Researcher: This site on CheW, a chemotaxis coupling protein from Christensenella, mixes greasy side chains with acidic groups and exposed backbone. How does a nanobody cover such a surface without stranding polar atoms away from water?

The target is: MDEQEMKQENEAENKEKYLTFFINGQCYGIPIALVIEIIGMQDVAEVPEFPPYLKGVINLRGLIIPLIDVNLRVGYEEKEYTDKTCVIVVNVNDMEIGLIVDEVNEVLDIDKSTINPPPHSTGAQADQYINGIAVQENKLILLMSCEKVIGDQDFE

The starting nanobody is: QVKLEESGGGSVQAGGSLRLSCAASGHVENIISMGWFRQVPGKEREGVARILATASIKWYADSVRDRFTISQDNAKNTVYLQMNSLKLEDTAIYYCTLAKRISSNSNDQEEVWGQGTQVTVSS

This is the structural model for those sequences.
Amino acid sequence: MDEQEMKQENEAENKEKYLTFFINGQCYGIPIALVIEIIGMQDVAEVPEFPPYLKGVINLRGLIIPLIDVNLRVGYEEKEYTDKTCVIVVNVNDMEIGLIVDEVNEVLDIDKSTINPPPHSTGAQADQYINGIAVQENKLILLMSCEKVIGDQDFE
Amino acid sequence: QVKLEESGGGSVQAGGSLRLSCAASGHVENIISMGWFRQVPGKEREGVARILATASIKWYADSVRDRFTISQDNAKNTVYLQMNSLKLEDTAIYYCTLAKRISSNSNDQEEVWGQGTQVTVSS
């Protein structure tokens, strides 16, 4: 194996693709490997008694998919949906969940070695949903934990 | 067209346990969630616990959190409520409820209610 092939293998092992999106003006990212598809916002069947960030469910090809409003989940105020509003359908621990986000941005390759831990001292509610911070071309990307967004009350 | 059959109610001393069951039969397609409400005579109904059909997302009223556990058997369209550490204030009529879409291509939904089962907690 020559030096160039080893370098390419090491780079591939150390990089991961992230889908980036916006929540209340902040850029977030999740591993694209969790993403099943991206669809437009749809009308939901509401589910009373559940927390407000669980907006309801949709039927996606025969499956009942709950939709989580990420703005509400991470502690921002409710926003009106627009034609840029998207649902990112993810698979986390064999559950298919839709994440309502303000706008999808781009797919980025992020070097795992450049990921910084989230700040511990801010006290902001959104911090509990973040696994790390990446800086790409002087832009801050907050790496969101889908498990924490979905699962604090629900891993039963 | 959907029928809910409740069981497991009765009398128990404070600190005891009961397990409620609710089986859905008939047109059980398009179920969104199943759960439990309770009502003390003369007061408004209050939600107790609910579970989404396919995602196993659960909700509990604060008054029962950590004492009650909701679970489901999707193969049997049945929901269970395990009630532990029962208190006098848990005495009520417990109603099984089910929310479903009216059809597979509609967001319109209906809520179906059981006949209720009495739970009595004595000191």
């Amino acid at each position: 194996m020559d030096e160039q092939e080893m370098k390419q293998e090491n780079e591939a092992e150390n990089k991961e693709k992230y889908l980036t999106f916006f929540i209340n003006g902040q850029c977030y990212g999740i591993p694209i490997a969790l993403v099943i598809e991206i669809i437009g916002m749809q009308d939901v069947a509401e589910v009373p008694e559940f927390p407000p960030y669980l907006k309801g469910v949709i039927n996606l090809r025969g499956l009942i998919i709950p939709l989580i409003d990420v703005n509400l989940r991470v502690g921002y105020e409710e926003k009106e949906y627009t034609d840029k509003t998207c649902v990112i359908v993810v698979n986390v621990n064999d559950m298919e969940i839709g994440l309502i986000v303000d706008e999808v941005n781009e797919v980025l390759d992020i070097d795992k070695s450049t990921i910084n831990p989230p700040p511990h001292s801010t006290g902001a509610q959104a911090d509990q949903y973040i696994n790390g911070i990446a800086v790409q071309e002087n832009k801050l990307i907050l790496l969101m934990s889908c498990e924490k967004v979905i699962g604090d009350q629900d891993f039963e | 067209q959907v029928k809910l059959e409740e069981s497991g109610g009765g009398s128990v001393q404070a600190g005891g346990s009961l397990r409620l069951s609710c089986a859905a039969s008939g047109h059980v397609e398009n179920i969104i969630s199943m759960g439990w409400f309770r009502q003390v005579p003369g007061k408004e109904r209050e939600g107790v616990a609910r579970i989404l059909a396919t995602a196993s997302i659960k909700w509990y009223a604060d008054s029962v959190r950590d004492r009650f556990t909701i679970s489901q058997d999707n193969a049997k369209n049945t929901v269970y409520l395990q009630m532990n550490s029962l208190k006098l204030e848990d005495t009520a009529i417990y109603y099984c409820t089910l929310a479903k879409r009216i059809s597979s291509n509609s967001n319109d939904q209906e809520e179906v209610w059981g006949q209720g089962t009495q739970v009595t907690v004595s000191s």

Modeller: Every structure and outcome here comes from computational prediction, and none is measured. Numbering runs sequentially along each chain, without an antibody scheme. Initially, the binder's CDR2 loop lies against target F50, I64 and P66, while CDR3 reaches target N59.

Researcher: Does K58W, in CDR2, improve binding over the starting design?

Modeller: No, predicted binding declines sharply. Binder K58 only grazes target F50 and the tail residues Q153, D154 and E156. With tryptophan, the mutant has no reliable docking arrangement. Losing a positive charge near an acidic tail may matter, as may the bulk. The starting design remains the incumbent, our best so far.

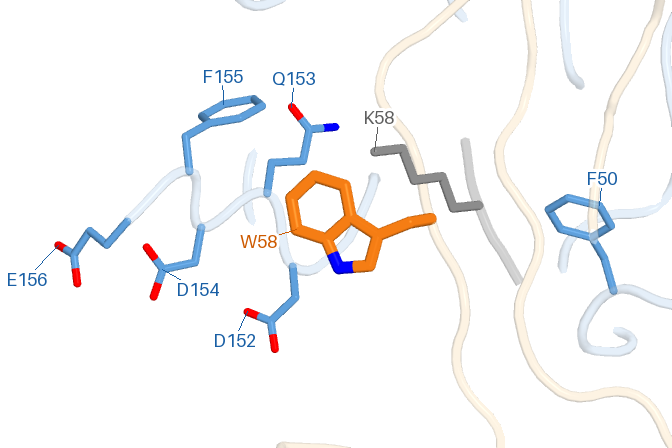
K58W near target F50 and D152 to E156, with the old side chain gray, the new one orange and target residues blue. These views use one predicted model apiece and draw its polar contacts as dashes; some don't hold up in repeat predictions, and the text doesn't count them.

Researcher: Does R101F, in CDR3, represent an improvement?

Modeller: Yes, a predicted improvement. Arginine rests against target N59 alone, whereas phenylalanine reaches target A45, V57, I58, N59 and I64. A nonpolar ring plausibly suits this largely hydrophobic patch better than a charged group. Although binder framework residue F37 loses contact with target E49, this mutant becomes the incumbent.

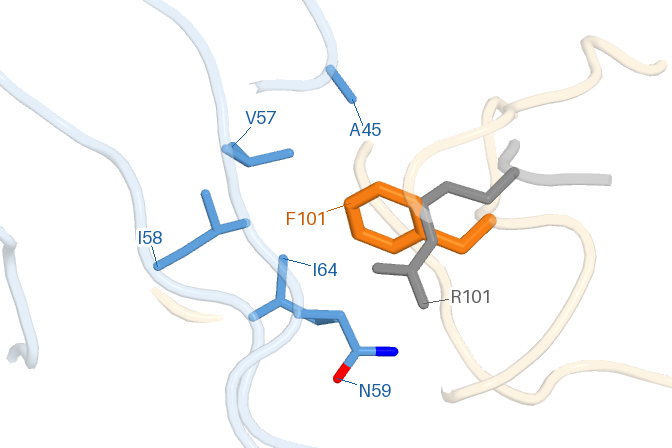
R101F with target A45, V57, I58, N59 and I64.

Researcher: Do L52I in CDR2 and Q109E in CDR3 together reduce the binder's hold?

Modeller: No, the modelled hold becomes firmer. Binder residue 52, now branched nearer its backbone, keeps target F50 and trades P66 for V57. Binder Q109 only skims target A45 and E46, while E109 settles against A45. Binder S106 also gains a backbone hydrogen bond to target N59. Both mutations carry forward, and this comparison cannot divide the credit.

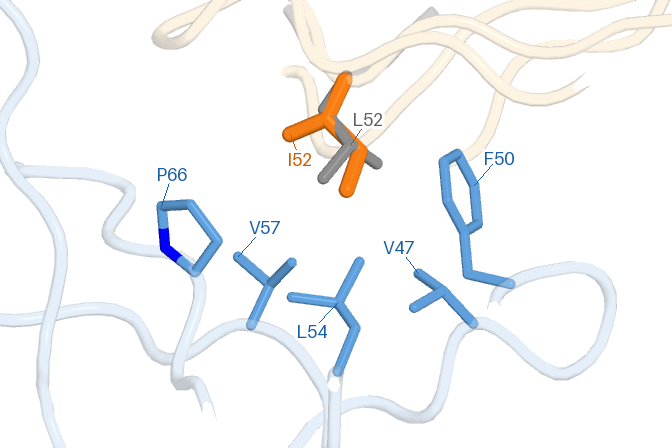
L52I with target V47, F50, L54, V57 and P66.

Researcher: Would you expect I31L in CDR1, with N107D in CDR3, to destabilise the complex?

Modeller: Yes, it is predicted to be less stable. Binder residue 31 hardly reaches target I64 either way, and residue 107 stays marginal to target N59, now also brushing A45. However, the binder shifts: its F37 meets target P48 and F50, and its R50 meets target V47 but loses a salt bridge to E49. Binder I52 leaves target F50 and V57. Those losses may explain the decline, though neither mutation can be singled out. Both are dropped.

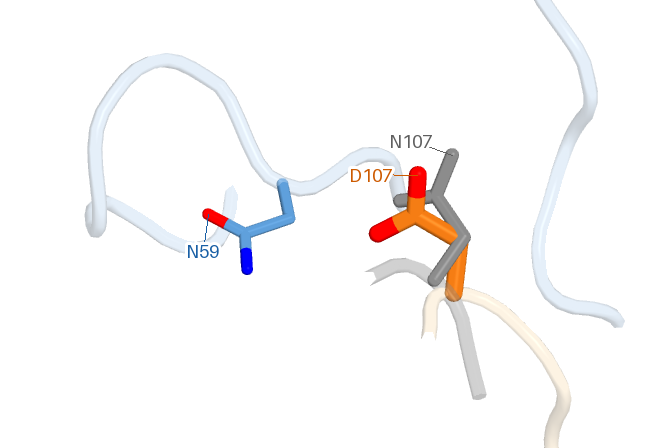
N107D with target N59.

Researcher: Characterise the effect of S104I, in CDR3.

Modeller: Neutral: computed binding is essentially unaltered. Isoleucine keeps the backbone hydrogen bond to target N59 and adds packing against target R61 and G62, with no evident benefit. The incumbent keeps serine.

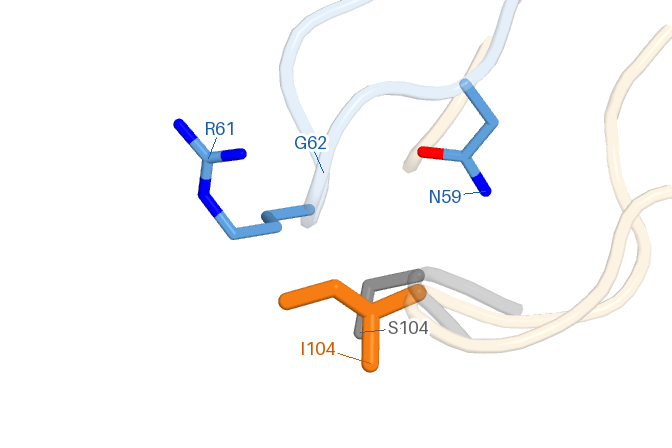
S104I with target N59, R61 and G62.

Researcher: N107L: good idea or bad idea for binding?

Modeller: Bad idea; predicted binding drops. Asparagine just brushes target N59, while leucine lies against target D43 and V44. Meanwhile binder I52 loses target V57, so the new contact may come at the expense of a more useful one. N107 stays.

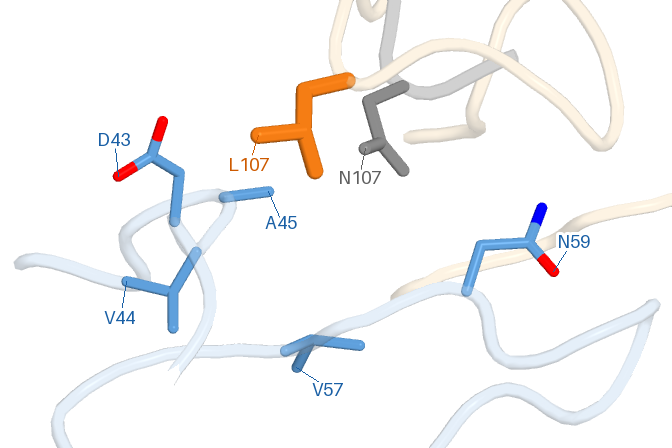
N107L with target D43, V44, A45, V57 and N59.

Researcher: Compared with the incumbent, does F101W improve binding?

Modeller: No, modelled binding declines. Tryptophan covers the same target residues as phenylalanine, but binder S103 and S106 lose their backbone hydrogen bonds to target N59. The larger ring may displace the neighbouring stretch of CDR3. F101 stays.

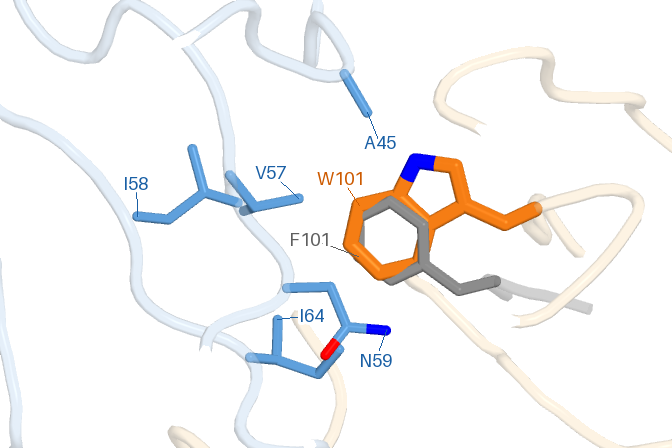
F101W with target A45, V57, I58, N59 and I64.

Researcher: Is the F101H mutant an improvement?

Modeller: No, a large predicted regression. Of the patch under phenylalanine, histidine retains only target N59, and the same S103 and S106 bonds disappear. New contacts from binder Y60 to target D154 and from binder N107 to the target D43 backbone do not compensate. Histidine is probably too small and polar for this patch, so it is rejected.

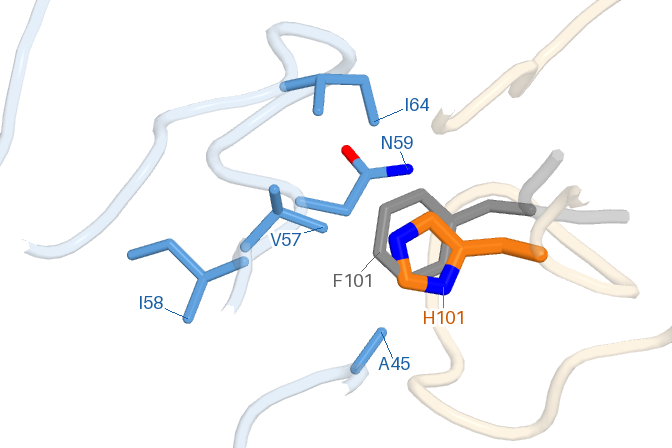
F101H with target A45, V57, I58, N59 and I64.

Researcher: Does T54W, in CDR2, loosen the hold on the target?

Modeller: Yes, the predicted hold is greatly reduced. Threonine nestles against target I64 and hydrogen-bonds to its backbone, while tryptophan loses the bond and scarcely meets that residue. This suggests a place for a small hydroxyl side chain. The incumbent is unchanged.

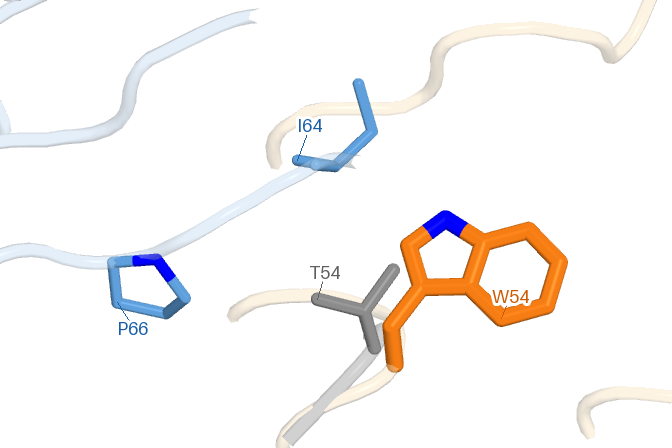
T54W with target I64 and P66.

Researcher: Would you expect T54S to destabilise the complex?

Modeller: No, the prediction is a more stable complex. Serine keeps both the packing on target I64 and the hydrogen bond to its backbone, so the contacts do not explain the gain. Perhaps shedding the methyl group lets the hydroxyl sit more comfortably. T54S joins the incumbent.

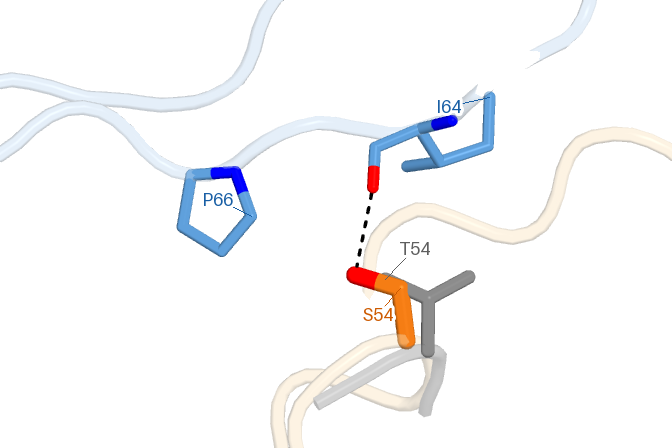
T54S with target I64 and P66.

Researcher: Characterise the effect of I52L with W59Y, both in CDR2.

Modeller: Unfavourable: computed binding suffers. In this incumbent, binder I52 contacts target V47, F50, L54 and V57, whereas leucine reaches only F50 and P66. Tyrosine at binder position 59 still lies against target E49 and F50, but lacks tryptophan's hydrogen bond to the E49 backbone. Either loss could be responsible, and neither mutation is kept.

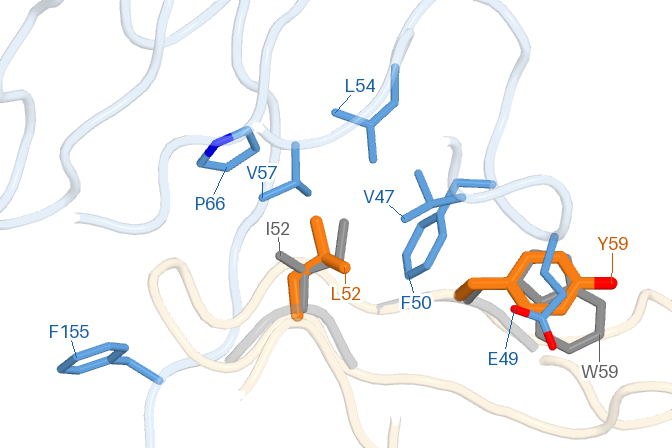
I52L and W59Y with target V47, E49, F50, L54, V57, P66 and F155.

Researcher: N105E, in CDR3: good idea or bad?

Modeller: Neither, really. Predicted binding holds steady. Both side chains make only glancing contact with target N59, so the added charge probably has little to act on. N105 stays.

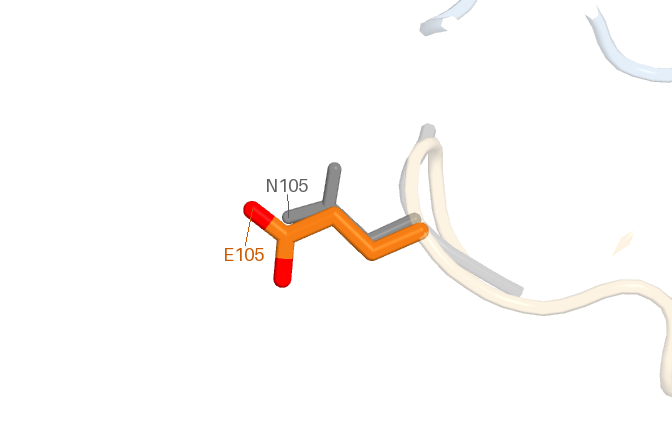
Close-up of the binder mutation N105E.

Researcher: Now that the incumbent carries S54, does N107L improve binding?

Modeller: No, predicted binding declines again. Leucine once more exchanges a faint contact with target N59 for packing on D43 and V44. This time binder S104 loses its backbone hydrogen bond with target G62, and binder S106 loses its bond to target N59. In both backgrounds, leucine's reach seems to disturb contacts elsewhere, and it is left out.

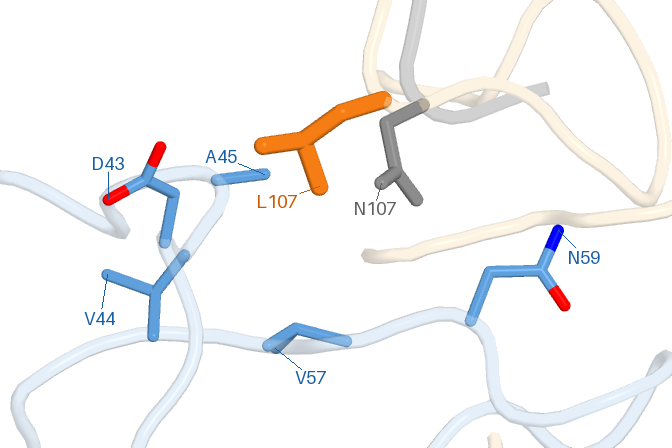
N107L with target D43, V44, A45, V57 and N59.

Researcher: Does S103G, in CDR3, represent an improvement?

Modeller: No; modelled binding is neither better nor worse. The hydrogen bond to target N59 comes from the binder's backbone, and glycine still supplies it. The incumbent retains S103.

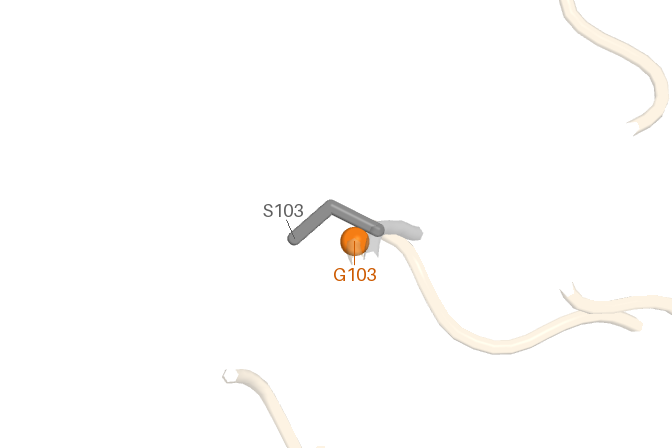
Close-up of the binder mutation S103G.

Researcher: Does S33A, in CDR1, weaken the hold?

Modeller: No, the computed hold is about the same. Neither residue makes a consistent contact with the target. Elsewhere, binder I57 gains target L54 while binder I52 loses target V47, changes that may offset each other. S33 stays.

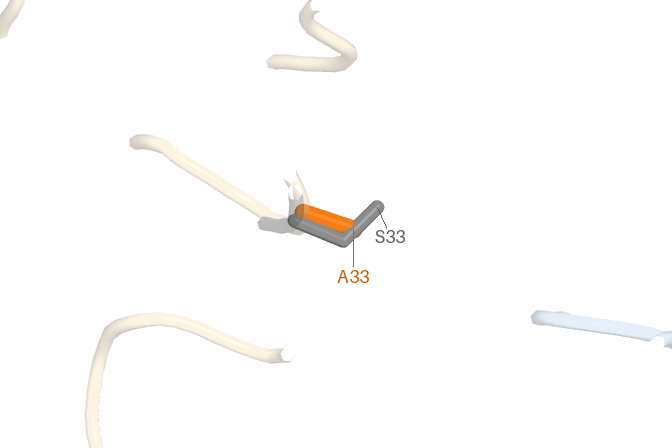
Close-up of the binder mutation S33A.

Researcher: Would you expect S104R to destabilise the complex?

Modeller: No, stability is expected to stay much the same. Arginine keeps the backbone hydrogen bond to target N59. It gives up serine's backbone bond with target G62, instead leaning on target R61 and bonding to its backbone. The exchange appears roughly even, and the incumbent stands.

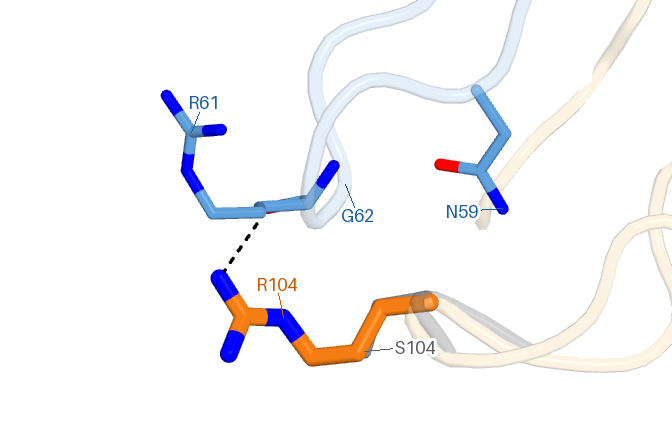
S104R with target N59, R61 and G62.

Researcher: Which design comes out best overall?

Modeller: The one carrying L52I, T54S, R101F and Q109E. Its predicted binding is far better than the starting design's, and its interface is modelled with confidence.

Its sequence is: QVKLEESGGGSVQAGGSLRLSCAASGHVENIISMGWFRQVPGKEREGVARIIASASIKWYADSVRDRFTISQDNAKNTVYLQMNSLKLEDTAIYYCTLAKFISSNSNDEEEVWGQGTQVTVSS

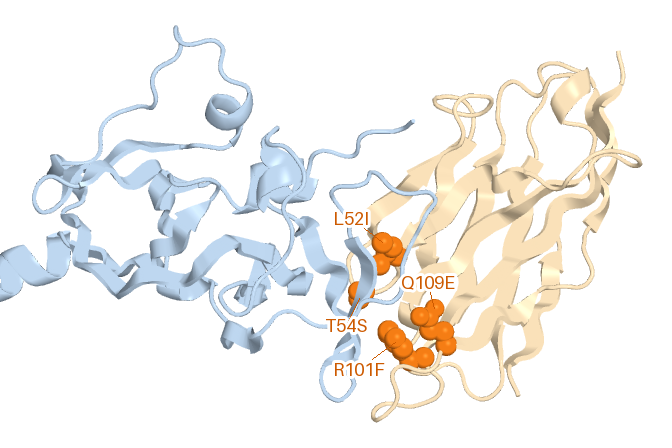
The final complex, with the target pale blue, the binder pale orange and side chains that differ from the start as orange spheres.

Researcher: What does this target want from a binder?

Modeller: The predictions favour closely fitted hydrophobic contacts bordered by hydrogen bonds. At binder position 101, phenylalanine best suits the patch around target V57, I58 and I64. Arginine and histidine cover less of it, and tryptophan appears too large. At position 54 they favour a small hydroxyl for the target I64 backbone, with serine ahead of threonine and tryptophan far behind.

Around target E49 and F50, they favour binder I52 for packing and W59 for packing plus a hydrogen bond, although those preferences, like that for E109, rest on paired mutations. Binder R50 adds a salt bridge to target E49, and binder I32 and I57 add nonpolar contacts, but none of these is varied.

In CDR3, the predictions favour preserving the backbone bonds from positions 103, 104 and 106 to target N59, while tolerating the side chains tried at 103 to 105. They argue against tryptophan at binder position 58 and leucine at 107. Extra contact at the rim seems a poor trade when established packing or hydrogen bonds are lost with it.